The target is an ABM domain-containing protein from Nocardioidaceae, and the sequence shown may be one domain of it. ABM domains are small folds named after the antibiotic biosynthesis monooxygenases. The binder is a nanobody. No binding was measured here: the structures and the effects of every substitution are computed by a prediction model.

Target sequence: MRVSGDPRAVEAFDAATLQGVADRGKAAGAIRHRFFTNGGEVLVIDEWPDRESFQAFFESETDIANVMAAAGATSPPTIEFWDRMDVSESINWD

Starting binder sequence: QVQLQESGGGLVQAGGSLRLSCAASGSTSSIKVTGWYRQAPGKLRELVAAISNNGITHYADSVKGRFTISRDNAKNTVYLQMNSLKAEDTAVYYCNAITWRGIEFEDYWGQGTQVTVSS

Here is the predicted structure of the unmutated complex.
Amino acid sequence: MRVSGDPRAVEAFDAATLQGVADRGKAAGAIRHRFFTNGGEVLVIDEWPDRESFQAFFESETDIANVMAAAGATSPPTIEFWDRMDVSESINWD
Amino acid sequence: QVQLQESGGGLVQAGGSLRLSCAASGSTSSIKVTGWYRQAPGKLRELVAAISNNGITHYADSVKGRFTISRDNAKNTVYLQMNSLKAEDTAVYYCNAITWRGIEFEDYWGQGTQVTVSS
Repeated sequence: MRVSGDPRAVEAFDAATLQGVADRGKAAGAIRHRFFTNGGEVLVIDEWPDRESFQAFFESETDIANVMAAAGATSPPTIEFWDRMDVSESINWD
Repeated sequence: QVQLQESGGGLVQAGGSLRLSCAASGSTSSIKVTGWYRQAPGKLRELVAAISNNGITHYADSVKGRFTISRDNAKNTVYLQMNSLKAEDTAVYYCNAITWRGIEFEDYWGQGTQVTVSS
């Protein structure tokens, strides 16, 4: 998910609220959840078992709008779905 | 579908005040973030203020302390109270609403309302 906004405002947002969103996501089936930036956008990379589980979680979650407003989001989010490849090489980042 | 109608613009003396209104109609329950933008002649459109459906706000640095964004859920209306107006606040002001259901995102724009600040 890409959102145009201030990544510093996301980093400064209420940590308990952000952790609550992440915890509810994990309970709903999220496998991985990480934030990235290029300085002018926030990129969230998740892994979910299926599209439907993500969609149901995203629709039910009320705090995402609060984070977007706080960041000064200037456009709707962009969401892309990618299938996980089974590539035989890896680096563990645990 | 969502439609947005701005009102409250006009001519005002520097140091004066205006209150802009953005009335939403249609599928208003899908609105998650509402924002006020402005565009002066020869400039890019810029974000002025935003408010979430739960009342979390953001302000551009140039308007902090002078402008207040607020919402009235019963009227499906978002307001921009503009105080201590300056000549550089002269612009067309646009309302924007970001909507989603599930992962279907859209945004909607009003037609704009002119604010002119005279010295």

Numbers run sequentially along each chain and do not follow an antibody numbering scheme. The target site combines a helical stretch with nearby loops. F54, Q55, F58 and E59 lie on helix, as do A65, N66, M68, A69 and A70, while G72 to P77, I79 and F81 are in loops. Much of this surface is greasy, with a few polar points such as N66 and E59. In the starting model, the binder's CDR2 lies over N66 and A70, and its CDR3 covers the phenylalanines and prolines.

The starting design is the first parent sequence. Each design below is compared with the parent sequence of its moment.

### Design 1: V33H, N54T, T57N, E106I

In the binder's CDR1, V33 rests on target A65 and A69. In CDR2, N54 hydrogen-bonds to N66 and to the backbone of T62, while T57 only grazes A69 and A70. E106, in CDR3, lies near P76. Together, the four substitutions are predicted to be severely harmful, and the parent sequence stays. The model gives no reliable placement, so no new contacts can be read. One plausible factor is V33H, which puts a polar ring against two alanines, but the set cannot be separated.

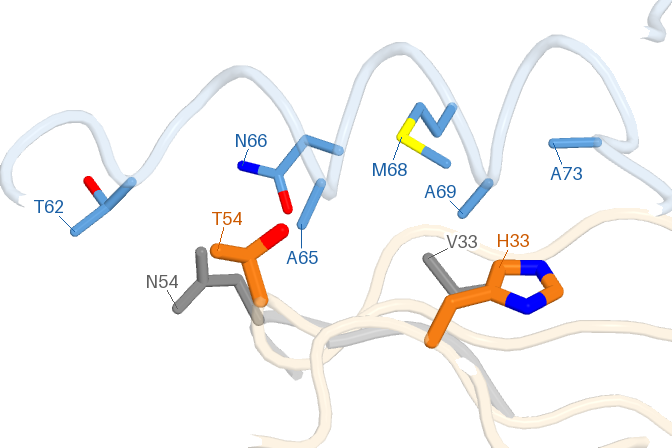
Binder substitutions V33H and N54T laid onto the earlier design's pose, near target A65, A69, N66 and T62; old side chains are gray, new ones orange and target residues blue. In every panel, a dashed line is a polar contact in that particular model; the text counts only contacts that most of the models share.

### Design 2: H58I, G102L, I103Y, F105M

H58 in CDR2 hydrogen-bonds to the backbone of target A70 and covers G72. The other three sites are in CDR3: G102 sits close to F58 and E59, I103 fills a greasy area formed by F54, F58, I79 and F81, and F105 lies on F58, P76, P77 and I79. This combination is also predicted to be severely harmful, and none of it is kept. The binding pose becomes uncertain. Isoleucine cannot make the side-chain hydrogen bond of H58, which may contribute, but blame cannot be assigned within the group.

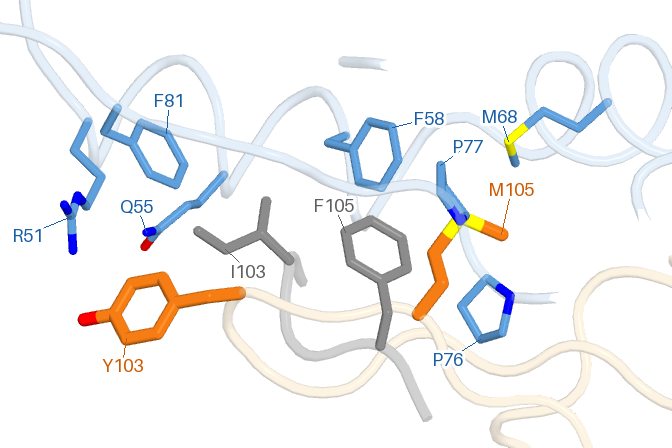
Binder substitutions I103Y and F105M beside target F58, F81, P76 and P77.

### Design 3: N54G

This substitution removes the N54 side chain, and with it the hydrogen bonds to N66 and the T62 backbone. It is predicted to be helpful, so N54G enters the parent sequence. G54 now reaches N66 through its own backbone, and neighboring S52 gains contact with A65. The smaller residue may let this part of CDR2 settle closer to the helix.

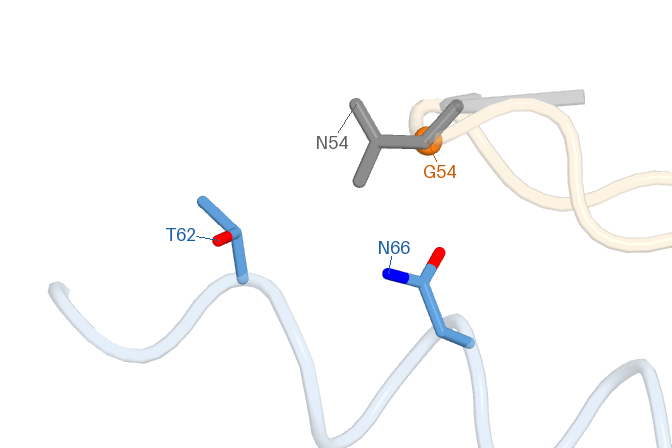
Binder substitution N54G near target T62 and N66.

### Design 4: N53D, G55R, I98T, W100F

N53 and G55, both in CDR2, make only slight contact around N66. In CDR3, I98 covers S75 and P76, while W100 lies across F58, A65 and M68. The four changes together are predicted to be harmful, and the parent sequence is unchanged. T98 gains a hydrogen bond to the T74 backbone but loses contact with S75. F100 no longer reaches F58, and R55 finds no steady partner. The loss of greasy surface in CDR3 is a likely contributor, though not an isolated cause.

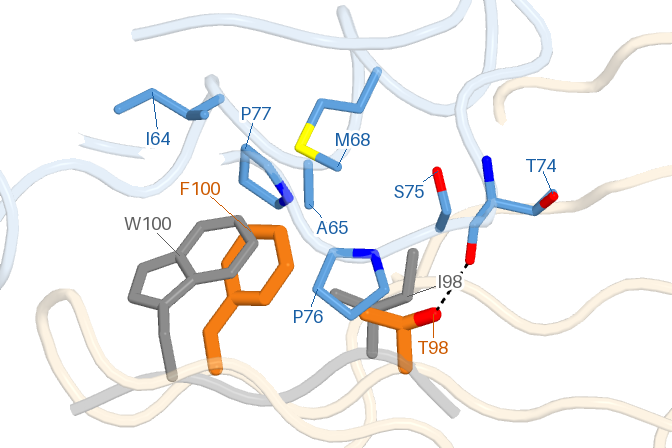
Binder substitutions W100F and I98T near target A65, M68, T74, S75 and P76.

### Design 5: S52T

S52 is a small CDR2 residue that touches A65 and N66 and hydrogen-bonds to N66. Threonine keeps the hydroxyl and adds one methyl group. Even so, the substitution is predicted to be severely harmful and is dropped. The model loses confidence in the pose, so the new contacts are unknown. A tight fit around this position would explain such sensitivity.

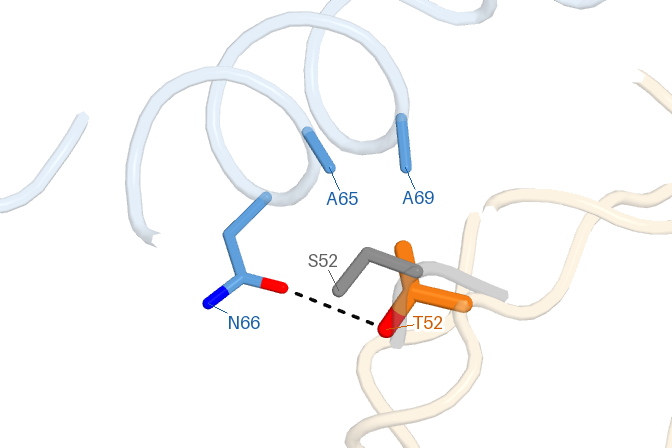
Binder substitution S52T near target A65, N66 and A69.

### Design 6: S52R

The same serine, with the same contacts to A65 and N66, is now replaced by a long, positively charged side chain. The model expects severe harm here too, and S52 stays. No dependable pose emerges. Arginine's size is the simplest explanation, as there appears to be little spare room.

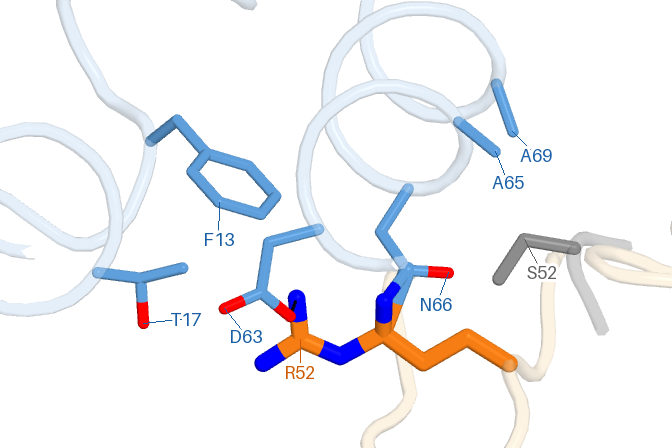
Binder substitution S52R near target A65, N66, A69 and D63.

### Design 7: D107G

D107, near the end of CDR3, rests against P76. Glycine removes its side chain and its charge. The substitution is predicted to be harmless, with no clear gain, so it is not carried forward. G107 is left with only slight contact to P76, which suggests that the aspartate contributes little.

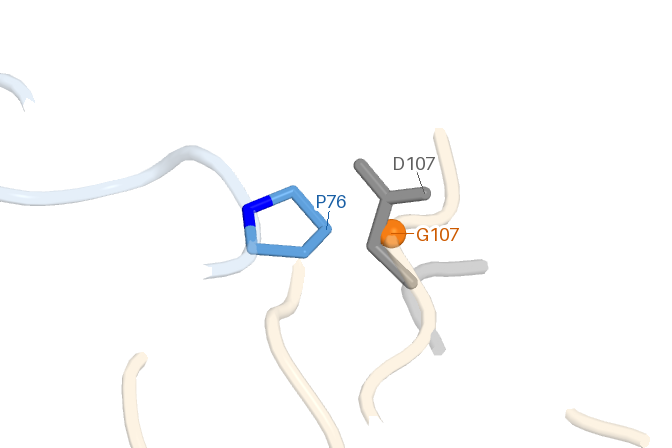
Binder substitution D107G beside target P76.

### Design 8: G55L, I56T, H58N, E106Y

In CDR2, G55 brushes N66, I56 covers N66 and A70, and H58 hydrogen-bonds to the A70 backbone while resting on G72. E106 in CDR3 sits by P76. As a set, these substitutions are predicted to be harmless, and the parent sequence is retained. T56 keeps its neighbors and adds a hydrogen bond to N66. N58 preserves the hydrogen bond to A70, as another polar side chain can. L55 and Y106 gain little.

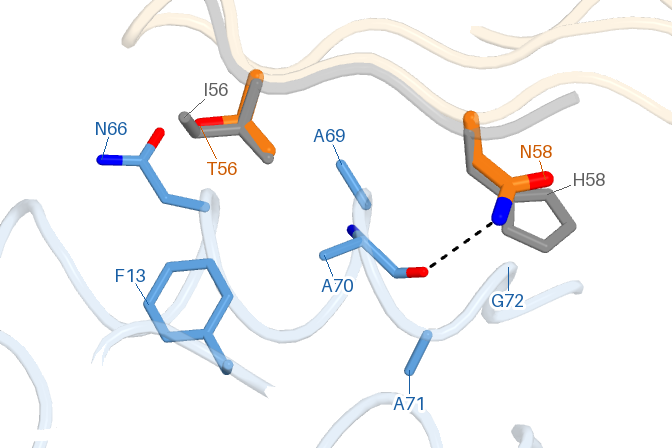
Binder substitutions I56T and H58N near target N66, A70 and G72.

### Design 9: S52Q

Position 52 changes again, from the serine that bonds to N66 to glutamine, which is polar and uncharged but longer. The prediction is again severely harmful, and the serine is kept. The pose is unreliable. Since glutamine could still form hydrogen bonds, its extra length is the likelier problem.

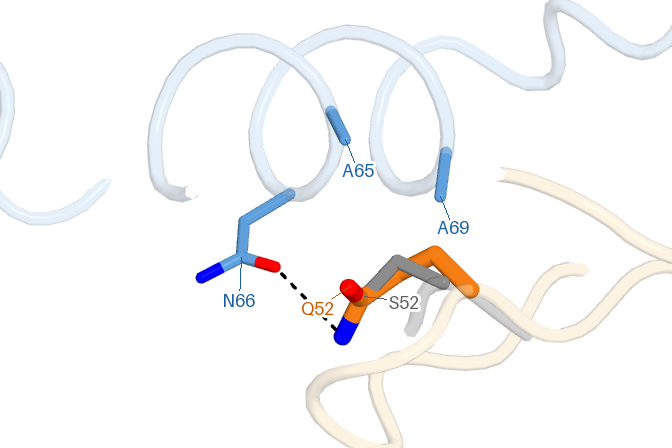
Binder substitution S52Q near target A65, N66 and A69.

### Design 10: I103Y

I103 occupies the greasy area around F54, Q55, I79 and F81. Tyrosine brings a larger ring and a hydroxyl. On its own, this substitution is predicted to be harmful, and I103 remains. Y103 still touches F54, Q55 and F81 but loses I79, while V33 loses A69. The polar hydroxyl or the added bulk may suit this greasy area poorly.

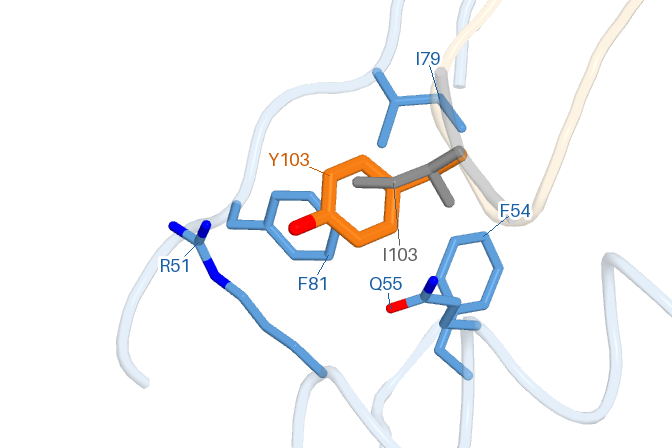
Binder substitution I103Y near target F54, Q55, I79 and F81.

### Design 11: K32A

K32, in CDR1, makes only slight contact with A65. Alanine removes its length and positive charge. The substitution is predicted to be harmful and is not adopted. A32 still sits near A65, but V33 and S52 both lose their contact with that residue, while I56 gains F13. The direct contacts of K32 do not explain the result; a small shift of the binder may.

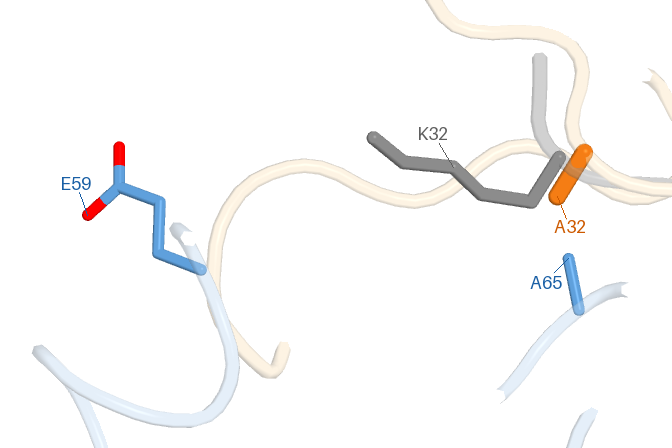
Binder substitution K32A near target E59 and A65.

### Design 12: I51K, I103N, E106D, D107G

I51 in CDR2 lies near A69. In CDR3, I103 fills the area around F54, I79 and F81, and E106 and D107 sit by P76. The combined change is predicted to be severely harmful, and the parent sequence stands. N103 hydrogen-bonds to Q55 but gives up F54 and I79. Placing a polar side chain among greasy ones probably costs more than that bond returns, although I51K may also contribute. D107G alone was predicted to be harmless.

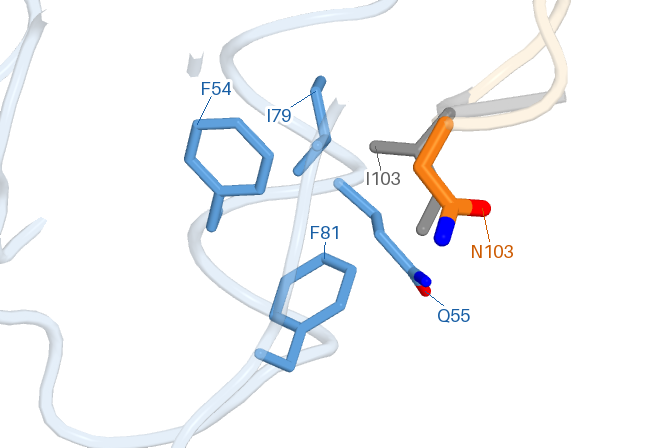
Binder substitution I103N near target F54, Q55, I79 and F81.

### Design 13: V33Y, S52F, G102H, D107I

V33 lies on A65 and A69, and S52 contacts A65 and N66. G102 makes a hydrogen bond from its backbone to E59, and D107 touches P76. Replacing all four is predicted to be severely harmful, so none is kept. The model cannot place the binder reliably. Two large rings facing the small alanines could crowd the helix, but the contributions cannot be separated.

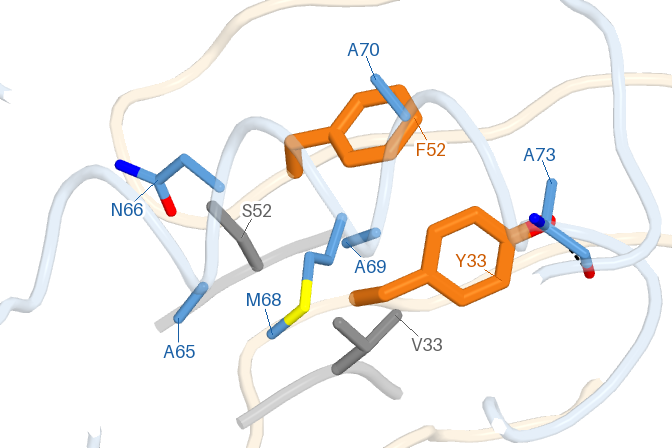
Binder substitutions S52F and V33Y near target A65, N66 and A69.

### Design 14: I98L

I98 touches S75 and P76 in the target loop. Leucine is equally greasy but branches differently. This substitution is predicted to be helpful, and I98L joins N54G in the parent sequence. L98 now also covers T74, and N96 gains a hydrogen bond to T74. In exchange, Y37 and L47 lose contact with T74, and G54 loses its backbone bond to N66. The better cover over the loop is a reasonable explanation.

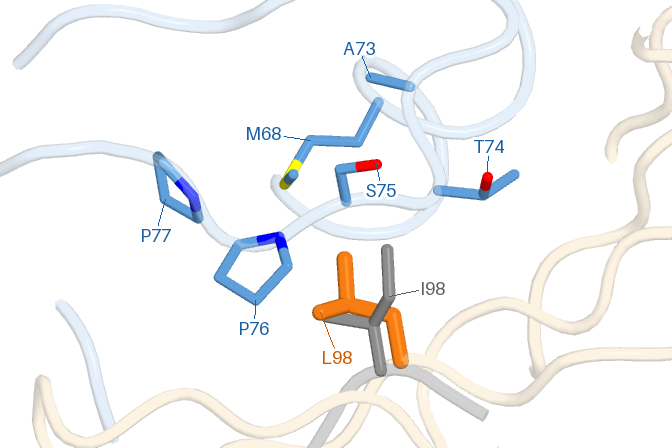
Binder substitution I98L near target T74, S75 and P76.

### Design 15: F105W

F105 lies among F58, P76, P77 and I79. Tryptophan is a larger aromatic residue. Despite that similarity, the substitution is predicted to be harmful, and F105 stays. W105 keeps all four contacts and adds M1 and M68, but W100 loses M68, S52 no longer covers N66, and N96 loses its bond to T74. The extra bulk probably disturbs its neighbors.

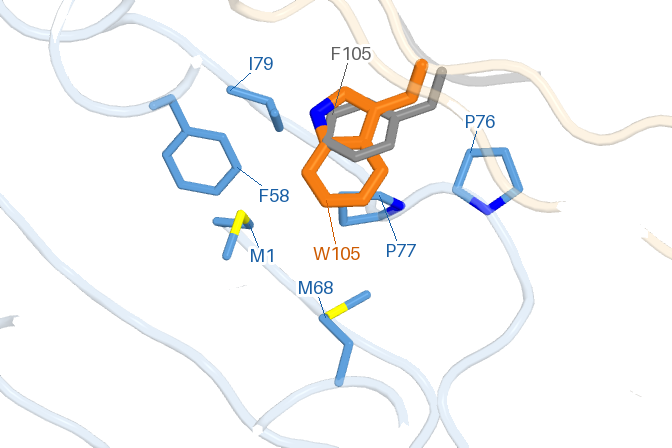
Binder substitution F105W near target M1, F58, M68, P76 and P77.

### Design 16: G35Y

G35, in CDR1, only just reaches T74. Tyrosine adds a large side chain. The prediction is severely harmful, and the glycine is retained. Y35 does gain contact and a hydrogen bond with the A73 backbone, but N96 loses both of its bonds to T74. Crowding by the new ring is the likely reason.

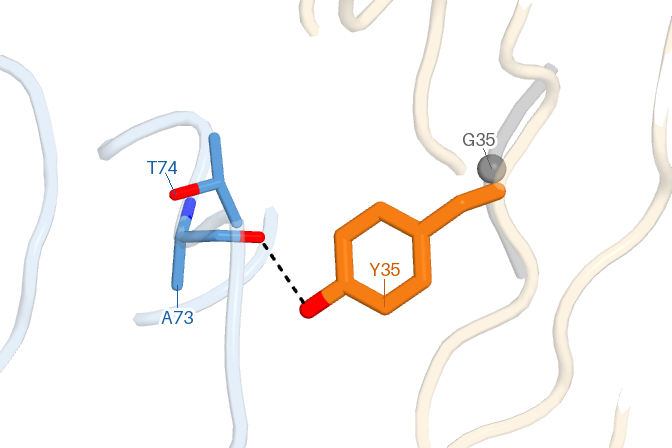
Binder substitution G35Y near target A73 and T74.

### Design 17: I51L, S52M, G55A, N96W

I51 sits near A69, S52 contacts A65 and N66, and G55 brushes N66. N96 in CDR3 hydrogen-bonds to T74, both side chain and backbone. The four substitutions together are predicted to be severely harmful and are rejected. The pose is again uncertain. S52M and N96W both replace small polar residues with larger, greasier ones and are the likeliest contributors, though neither is tested alone here.

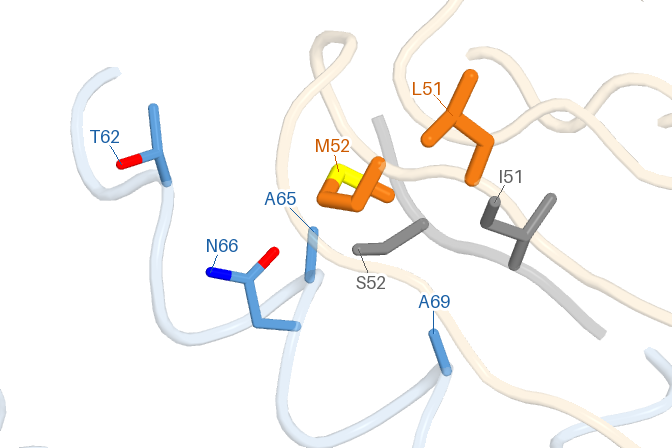
Binder substitutions S52M and I51L near target A65, N66 and A69.

### Design 18: K32R, H58G, I103L, D107E

K32 lies near A65, and H58 hydrogen-bonds to the A70 backbone while covering A70, A71 and G72. I103 fills the area around F54, F58, I79 and F81, and D107 rests on P76. This set is predicted to be helpful, and all four substitutions enter the parent sequence. R32 forms a salt bridge with E59, a natural match of opposite charges. G58 bonds backbone to backbone with A69, L103 keeps most of its greasy contacts, and E107 adds a hydrogen bond to S75. The gain belongs to the group.

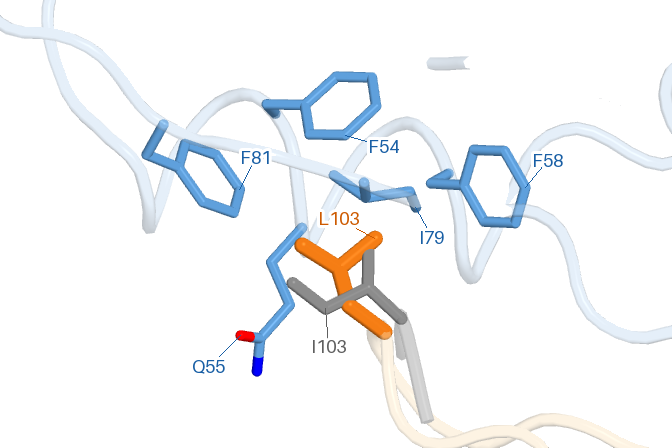
Binder substitution I103L near target F54, Q55, F58, I79 and F81.

### The final design

The last parent sequence is the best overall. It carries K32R, N54G, H58G, I98L, I103L and D107E, and is predicted to be far better than the starting design.

Final binder sequence: QVQLQESGGGLVQAGGSLRLSCAASGSTSSIRVTGWYRQAPGKLRELVAAISNGGITGYADSVKGRFTISRDNAKNTVYLQMNSLKAEDTAVYYCNALTWRGLEFEEYWGQGTQVTVSS

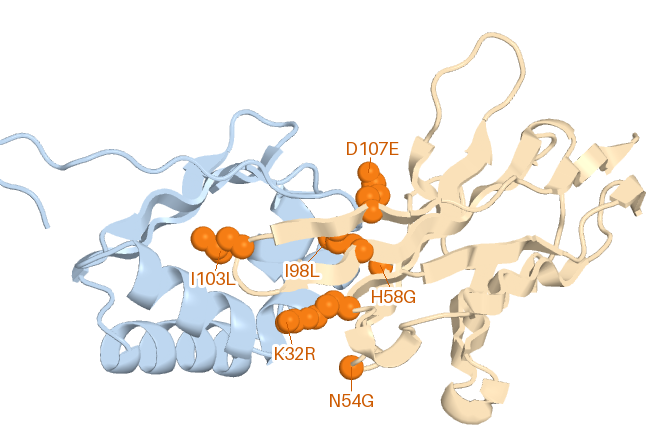
The whole final complex, with the target in pale blue, the binder in pale orange and the changed side chains as orange spheres.

### What this target wants from a binder

The predictions favor a greasy CDR3 over the target's phenylalanines, M68 and prolines. At 103, a branched aliphatic residue is preferred: tyrosine alone is harmful, asparagine fares badly within a group, and leucine appears in a helpful one. F105 is preferred to tryptophan. W100 spans F58, I64, A65 and M68 and seems worth keeping, though its replacement was tried only alongside others. Leucine is favored at 98, against T74, S75 and P76.

Facing the helix at A65 and N66, position 52 calls for serine. All five replacements tried there are larger, and every design carrying one is predicted to be severely harmful, three of them as single substitutions. V33 also looks best left small and greasy, although its changes came only in groups. Glycine suits 54, and G35 should not become tyrosine.

Charge helps where it has a partner. Position 32 favors a long, positive side chain: alanine is harmful, and arginine can pair with E59. N96 is worth keeping for its bonds to T74. Positions 58 and 107 are more forgiving, since 58 tolerates asparagine or glycine within groups and 107 tolerates glycine. Above all, the predictions warn against bulk beside the small helix residues and polar groups in the greasy area around F54 and F81.